Student: The target is an archaeal ArnR1-like winged helix-turn-helix domain-containing protein, possibly just one domain of it. Its sequence is MKNLDRILELLSDFKWCSINEIKTRISLPSDRLNEALSFLQEQSFISREDEKLRITPRGLKLLEIPS

The starting minibinder is SEEEEKIKKKKKILKSLLKFFFLLVFPEFADDDEEEDELLEEIIDFINGDDFEDFAENISDDEISEYISALKKTTSTSAFSFFLRELKDDLDDN

Predicted structure:
Amino acid sequence: MKNLDRILELLSDFKWCSINEIKTRISLPSDRLNEALSFLQEQSFISREDEKLRITPRGLKLLEIPS
Amino acid sequence: SEEEEKIKKKKKILKSLLKFFFLLVFPEFADDDEEEDELLEEIIDFINGDDFEDFAENISDDEISEYISALKKTTSTSAFSFFLRELKDDLDDN
């Protein structure tokens, strides 16, 4: 689950982060990244306001599971 | 060796299954955050322990297929498709 972990680690400081910034930091094609972000949002691991994303407490728990 | 590589692959599959069961299935059975935290801790302890090593070394491909089927039956089509894609990325990463 490398891609989920990398996204959540980038967001782990609880700061709002723009989708464009995530695209520059995560080495994935845009369609793959958008799919991962949509999944994380649907499951409440991240929150979205406009074009910005932030990790939730539930998302932080996922990082505790070893990969 | 081929044997070591098969066990590594099985470990990746099993960890992915545990993560996705925790993400998608177990919240429906936990009544509150405390139960979810207890389950999370049990999963972490299992993955880090010797029992997981023994389990991964001895599990058959058929048994793994049964766990994947169980995830499919208990999740939405889109969530299961995402699981398969993430797993493929983990296994094919060279």

What is the site like?

Tutor: It is mostly helical. The target's L4, F39, F45, L62 and I65 offer a hydrophobic surface, alongside charged residues such as D5, R32, E42 and K61 and both chain ends. The binder meets it with helices 1, 2 and 5. All structures and binding outcomes here are computed predictions, with nothing measured.

Student: How does changing the binder's L to I at position 23 affect affinity?

Tutor: It probably raises it. In helix 1, isoleucine keeps leucine's packing against the target's F39, F45 and L62 and adds Q43, though a backbone hydrogen bond to R58 goes. The branched shape may fit this patch better. This mutant becomes the parent, the design that further changes build on.

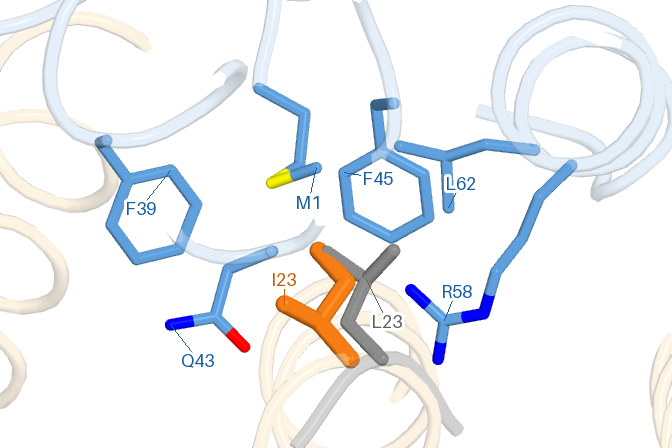
L to I at position 23 near the target's F39, Q43, F45 and L62, with the old side chain gray, the new one orange and target residues blue. These views use one predicted model apiece and draw its polar contacts as dashes; a bond that most other predictions lack is treated as absent in the text.

Student: Does the mutant with F to Y at position 82 retain less affinity than the parent?

Tutor: No, it is predicted to retain about the same, so the parent stays. Either ring, on helix 5, lies against the target's L4, E35, A36 and F39. The added hydroxyl finds no hydrogen-bond partner on the target.

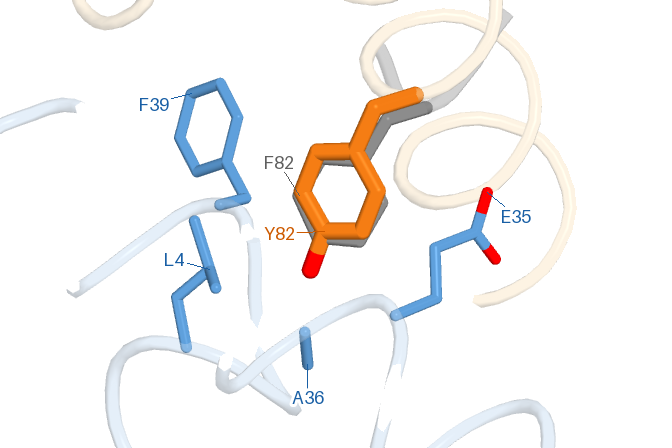
F to Y at position 82, with the target's L4, E35, A36 and F39.

Student: With K to V at position 19 and F to D at position 82, does the binder hold on more tightly?

Tutor: Seemingly not; its predicted grip loosens greatly, and the model cannot place it reliably. The parent's K19 forms a salt bridge with the target's D5 and hydrogen bonds to S67 and the I65 backbone. Valine's side chain can do none of that, while aspartate puts charge where a ring was packed. Either could be responsible.

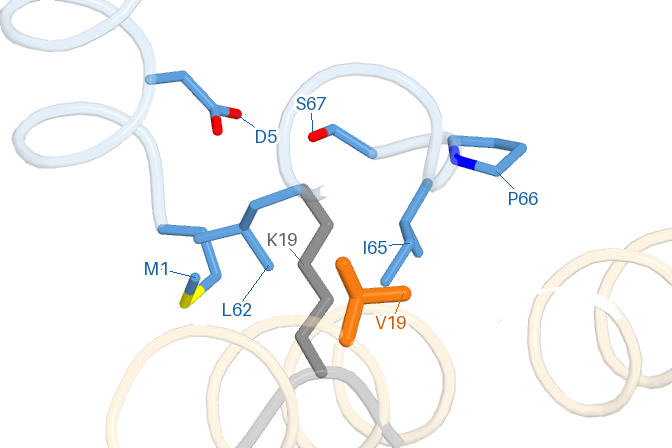
K to V at position 19, laid onto the parent's pose, with the target's D5, I65 and S67.

Student: What does L to Q at position 40 do to affinity?

Tutor: It probably raises it. Leucine in helix 2 rests against the target's K61 and I65. Glutamine keeps the I65 contact and hydrogen bonds to the K61 backbone, suggesting that this spot rewards a polar tip. This is the new parent.

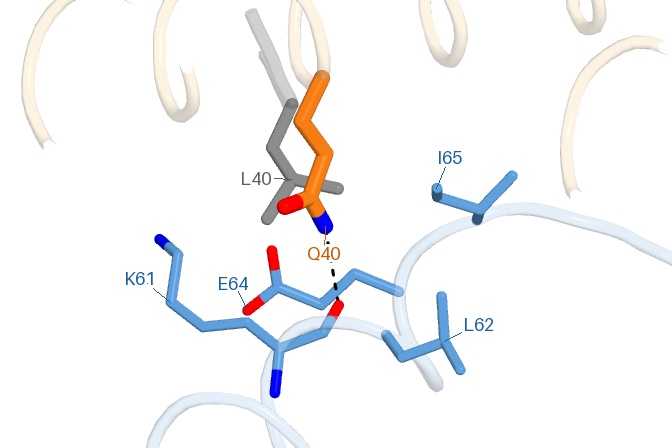
L to Q at position 40, with the target's K61 and I65.

Student: Is affinity lower with D to I at position 37 and R to S at position 85?

Tutor: Yes, far lower in the prediction. The binder's D37 loses its salt bridge to the target's K61, and R85 loses one to E35. Serine avoids arginine's like-charge encounter with the target's R32, but hardly reaches the surface. The lost bridges plausibly matter, though their shares are unknown.

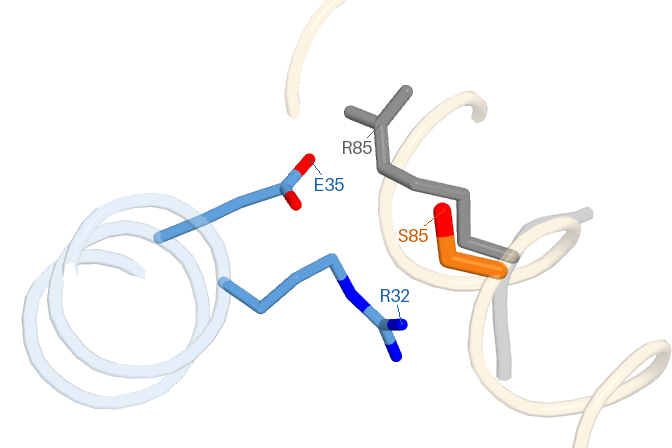
R to S at position 85, with the target's R32 and E35.

Student: Do L to F at position 24 and D to E at position 89 tighten the hold?

Tutor: Seemingly not; the modelled hold is much weaker. Position 24 still touches the target's F39, and position 89 still bonds with N3 and R32. The binder's E86 loses a hydrogen bond to the target's L4 backbone, but the contacts don't explain so large a drop.

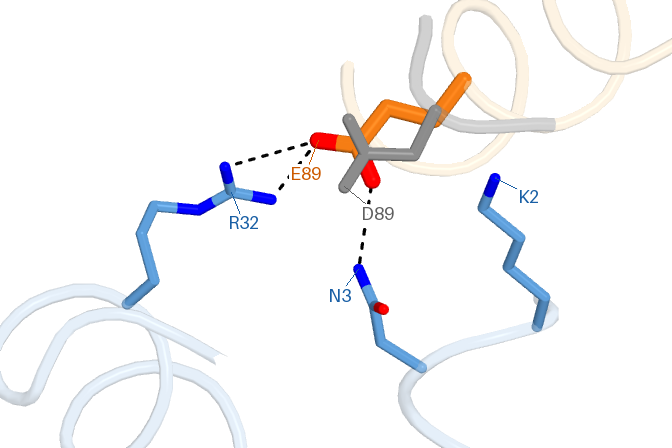
D to E at position 89, with the target's K2, N3 and R32.

Student: How does D to Y at position 37 affect affinity?

Tutor: It probably lowers it. Tyrosine only grazes the target's K61, where aspartate forms a salt bridge. Both uncharged replacements here appear in poorer mutants, so the negative charge seems useful.

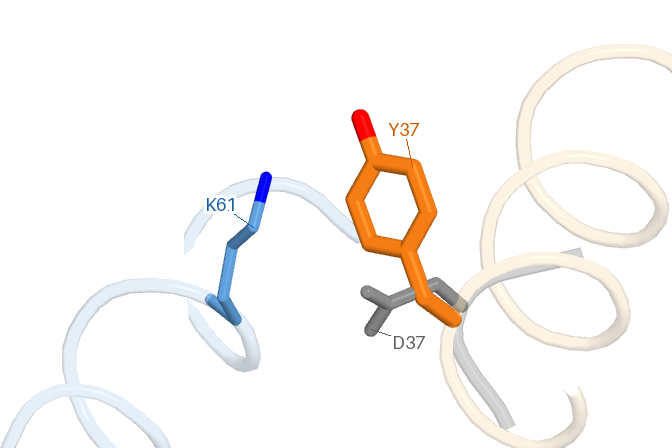
D to Y at position 37, with the target's K61.

Student: Does I to T at position 44 cost any affinity?

Tutor: No, the predicted affinity is about level. Isoleucine in helix 2 touches the target's E64, I65 and P66, while threonine keeps only P66. That extra packing appears dispensable, but the parent stays.

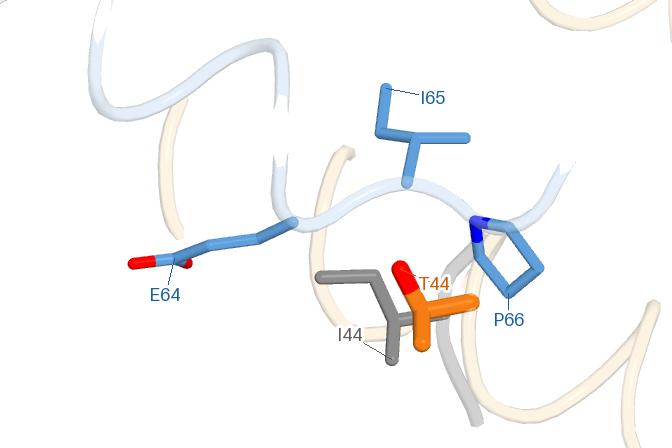
I to T at position 44, with the target's E64, I65 and P66.

Student: Does the mutant with A to K at position 79 and F to A at position 83 grip more tightly?

Tutor: Seemingly yes, and by a large predicted margin. Neither original helix 5 residue touches the target consistently. Lysine now forms a salt bridge with the target's E42, while A83 makes no lasting contact. The binder's F20 also gains packing on the target's L4, and E86 a bridge to R32. Both the new charge and the ring's removal could contribute, and both pass into the new parent.

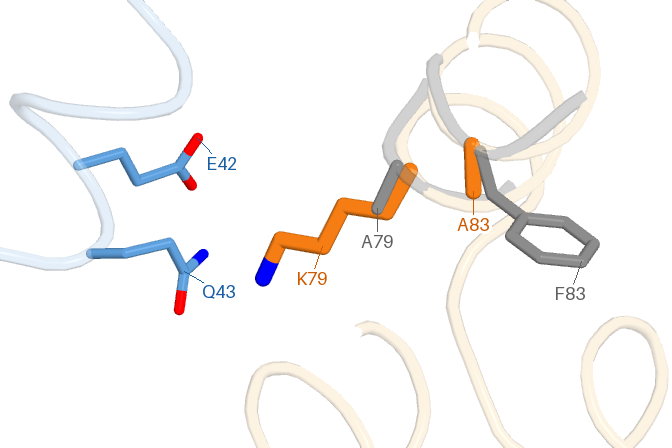
A to K at position 79 and F to A at position 83, with the target's E42 and Q43.

Student: What happens to affinity with Q to V at position 40 and F to Y at position 80?

Tutor: It probably falls sharply. Valine touches the target's I65 but loses the hydrogen bond to the K61 backbone. Tyrosine makes a new contact with the target's F39, while the binder's F20 loses both F39 and L4. The missing bond, the rearranged packing or both may be to blame.

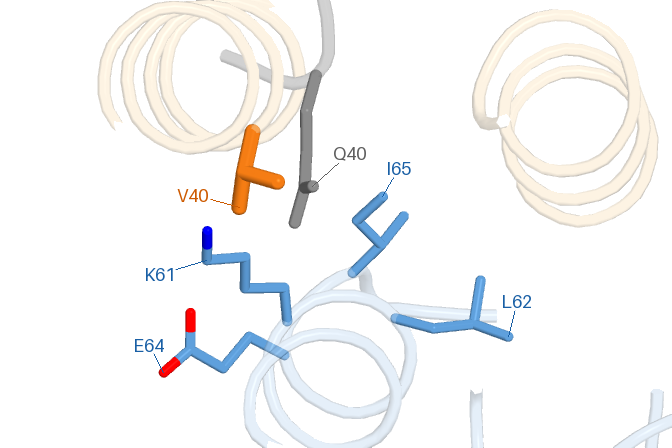
Q to V at position 40, with the target's K61 and I65.

Student: Does N to L at position 48 leave less affinity?

Tutor: No, about the same is expected. Asparagine just brushes the target's P66 and leucine sits against it, but more hydrophobic contact at this edge seems to add little. The parent stays.

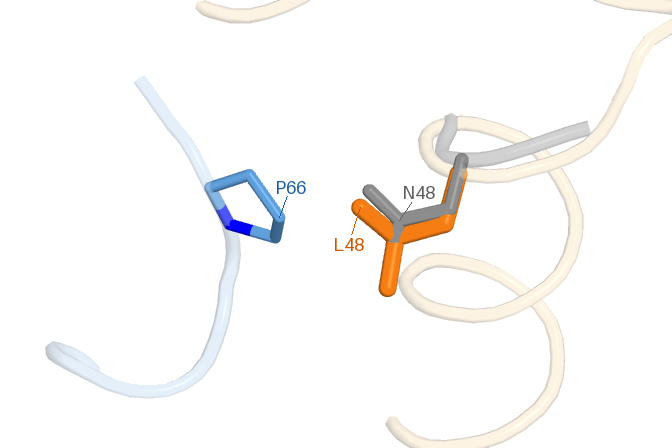
N to L at position 48, with the target's P66.

Student: Does D to E at position 33 strengthen the grip?

Tutor: Seemingly not; the computed grip stays similar, and the change is not kept. Aspartate in helix 2 has no regular partner on the target, and the longer glutamate only skims K61.

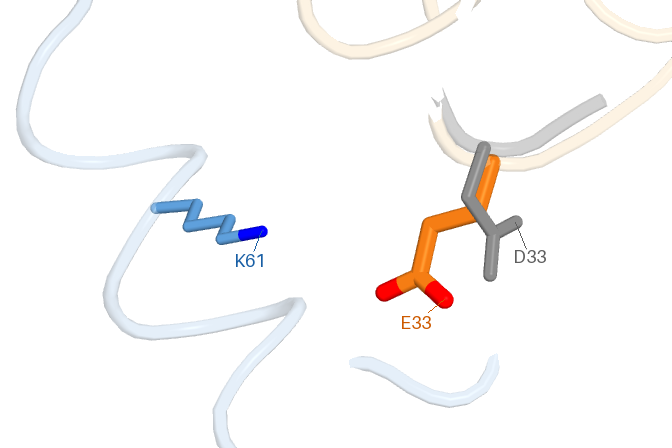
D to E at position 33, with the target's K61.

Student: How does K to W at position 19 alter affinity?

Tutor: It probably lowers it greatly. Tryptophan still lies against the target's M1 and I65, but the salt bridge to D5 and hydrogen bonds to I65 and S67 vanish. The binder's K15 and F22 lose packing too. A bulky ring apparently cannot replace lysine's slender, charged arm.

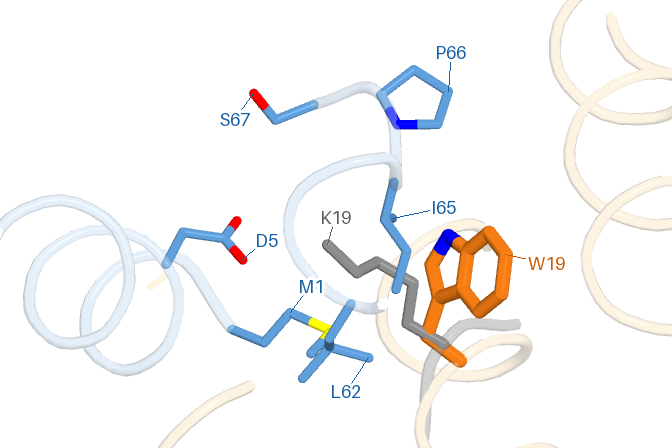
K to W at position 19, with the target's M1, D5, I65 and S67.

Student: Does the binder retain less affinity with K to R at position 19 and F to N at position 20?

Tutor: Yes, far less is predicted, and no dependable bound arrangement emerges. Arginine preserves the charge with a different shape, while asparagine removes the ring that covers the target's M1, L4 and F39. Losing that packing could be enough, so arginine cannot be judged separately.

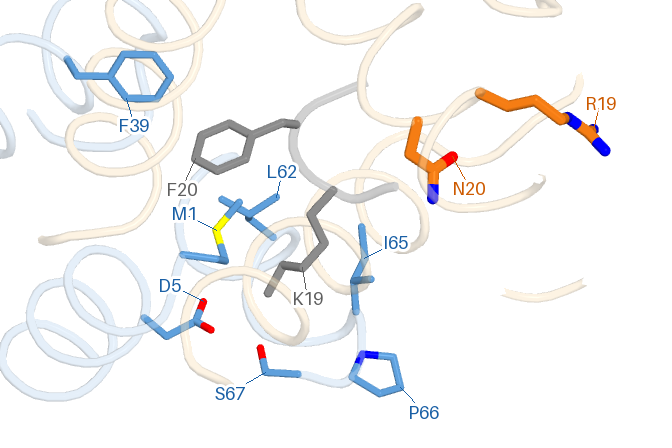
K to R at position 19 and F to N at position 20, laid onto the parent's pose, with the target's M1, D5 and F39.

Student: Is the hold tighter with D to E at position 33 and D to N at position 92?

Tutor: Seemingly not; the modelled hold is similar. This time E33 forms a salt bridge with the target's K61, while loop position 92 loses a backbone hydrogen bond to K2. The effects may be small or may cancel. The parent stays.

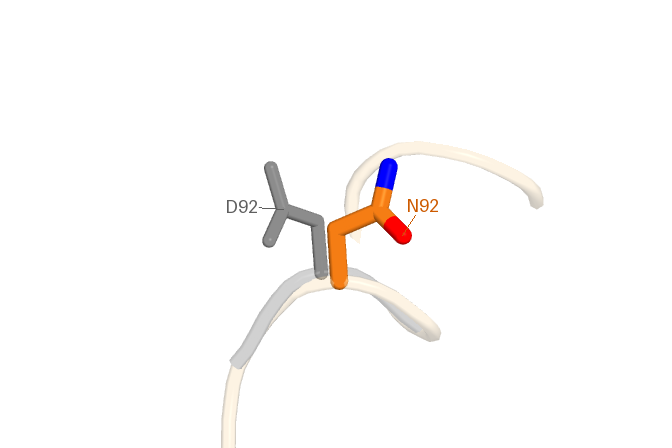
D to N at position 92, with no target residue near enough to be drawn.

Student: What does L to I at position 24 do to affinity?

Tutor: It probably lowers it. Both side chains touch the target's F39, so the contacts give no explanation. Leucine's particular shape may suit this spot.

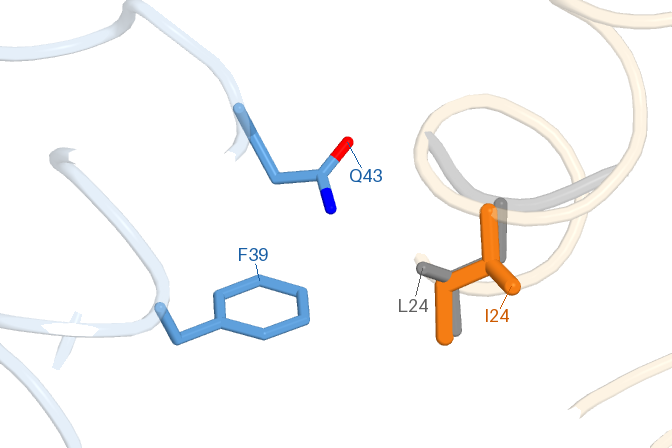
L to I at position 24, with the target's F39 and Q43.

Student: Does K to R at position 15 reduce affinity?

Tutor: No, it is predicted to stay about the same. Lysine in helix 1 touches the target's S67, and arginine adds contact with P66 and a hydrogen bond to the S67 backbone. The chain end may be too mobile to reward these. The parent stays.

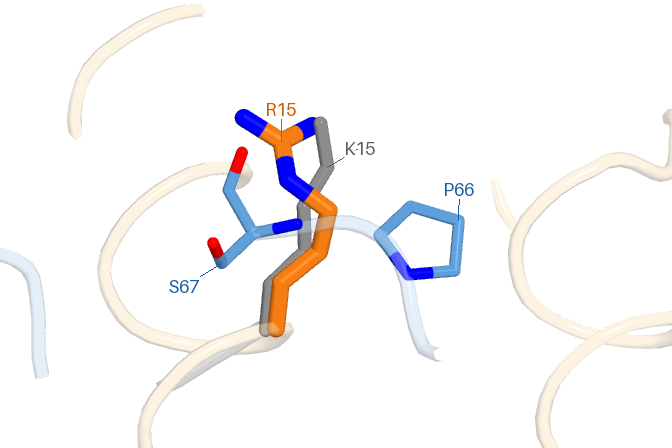
K to R at position 15, with the target's P66 and S67.

Student: Does F to L at position 82 give a firmer grip?

Tutor: Seemingly not; the expected grip is similar. Leucine keeps the target's E35 and F39 but gives up L4 and A36. With tyrosine also tolerated, a sizeable hydrophobic side chain seems sufficient. The parent stays.

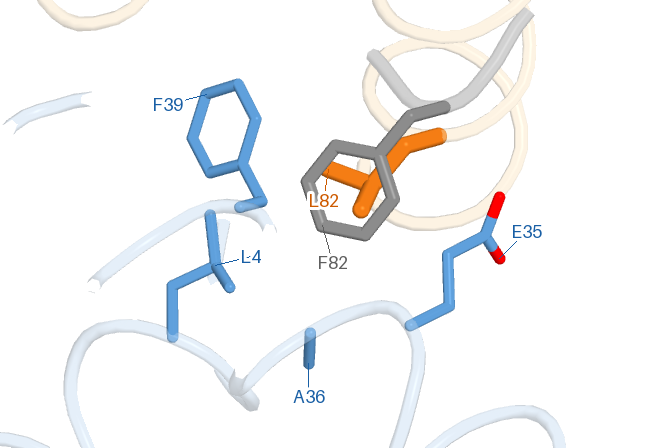
F to L at position 82, with the target's L4, E35, A36 and F39.

Student: Which design is best overall?

Tutor: The one with L to I at position 23, L to Q at position 40, A to K at position 79 and F to A at position 83. It has a confidently modelled interface and is predicted to bind far better than the start. Its sequence is SEEEEKIKKKKKILKSLLKFFFILVFPEFADDDEEEDELQEEIIDFINGDDFEDFAENISDDEISEYISALKKTTSTSKFSFALRELKDDLDDN

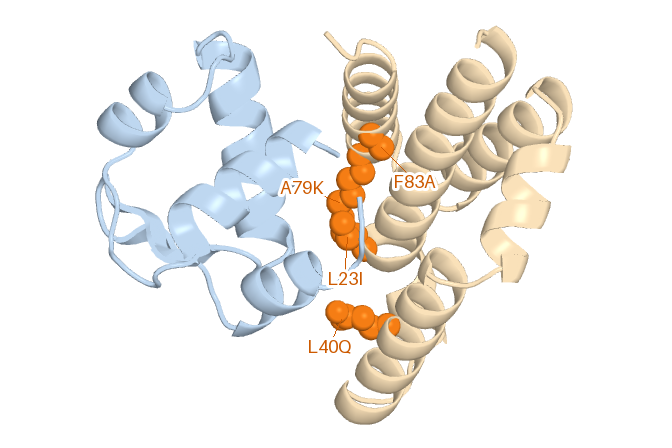
The final complex, with the target pale blue, the binder pale orange and side chains that differ from the start as orange spheres.

Student: So what does this target want from a binder?

Tutor: The predictions favor a hydrophobic centre around the target's F39, made of the binder's F20, I23, L24 and a sizeable hydrophobic residue at 82. Around it they favor matched polar partners: the binder's K19 for the target's D5 and C-terminal end, D37 for K61, and Q40 for the K61 backbone. They also favor K79 facing the target's E42, together with a small residue at 83. The binder's acidic E86, D89 and D90 engage the target's N-terminal end and R32, though none is changed alone.

Extra contacts from positions 15, 33 and 48 bring little predicted benefit. The predictions argue against a bulky ring at 19, losing the charge at 37 and isoleucine at 24. Less certainly, since the evidence comes from paired changes, they discourage small polar or charged residues at 20 and 82.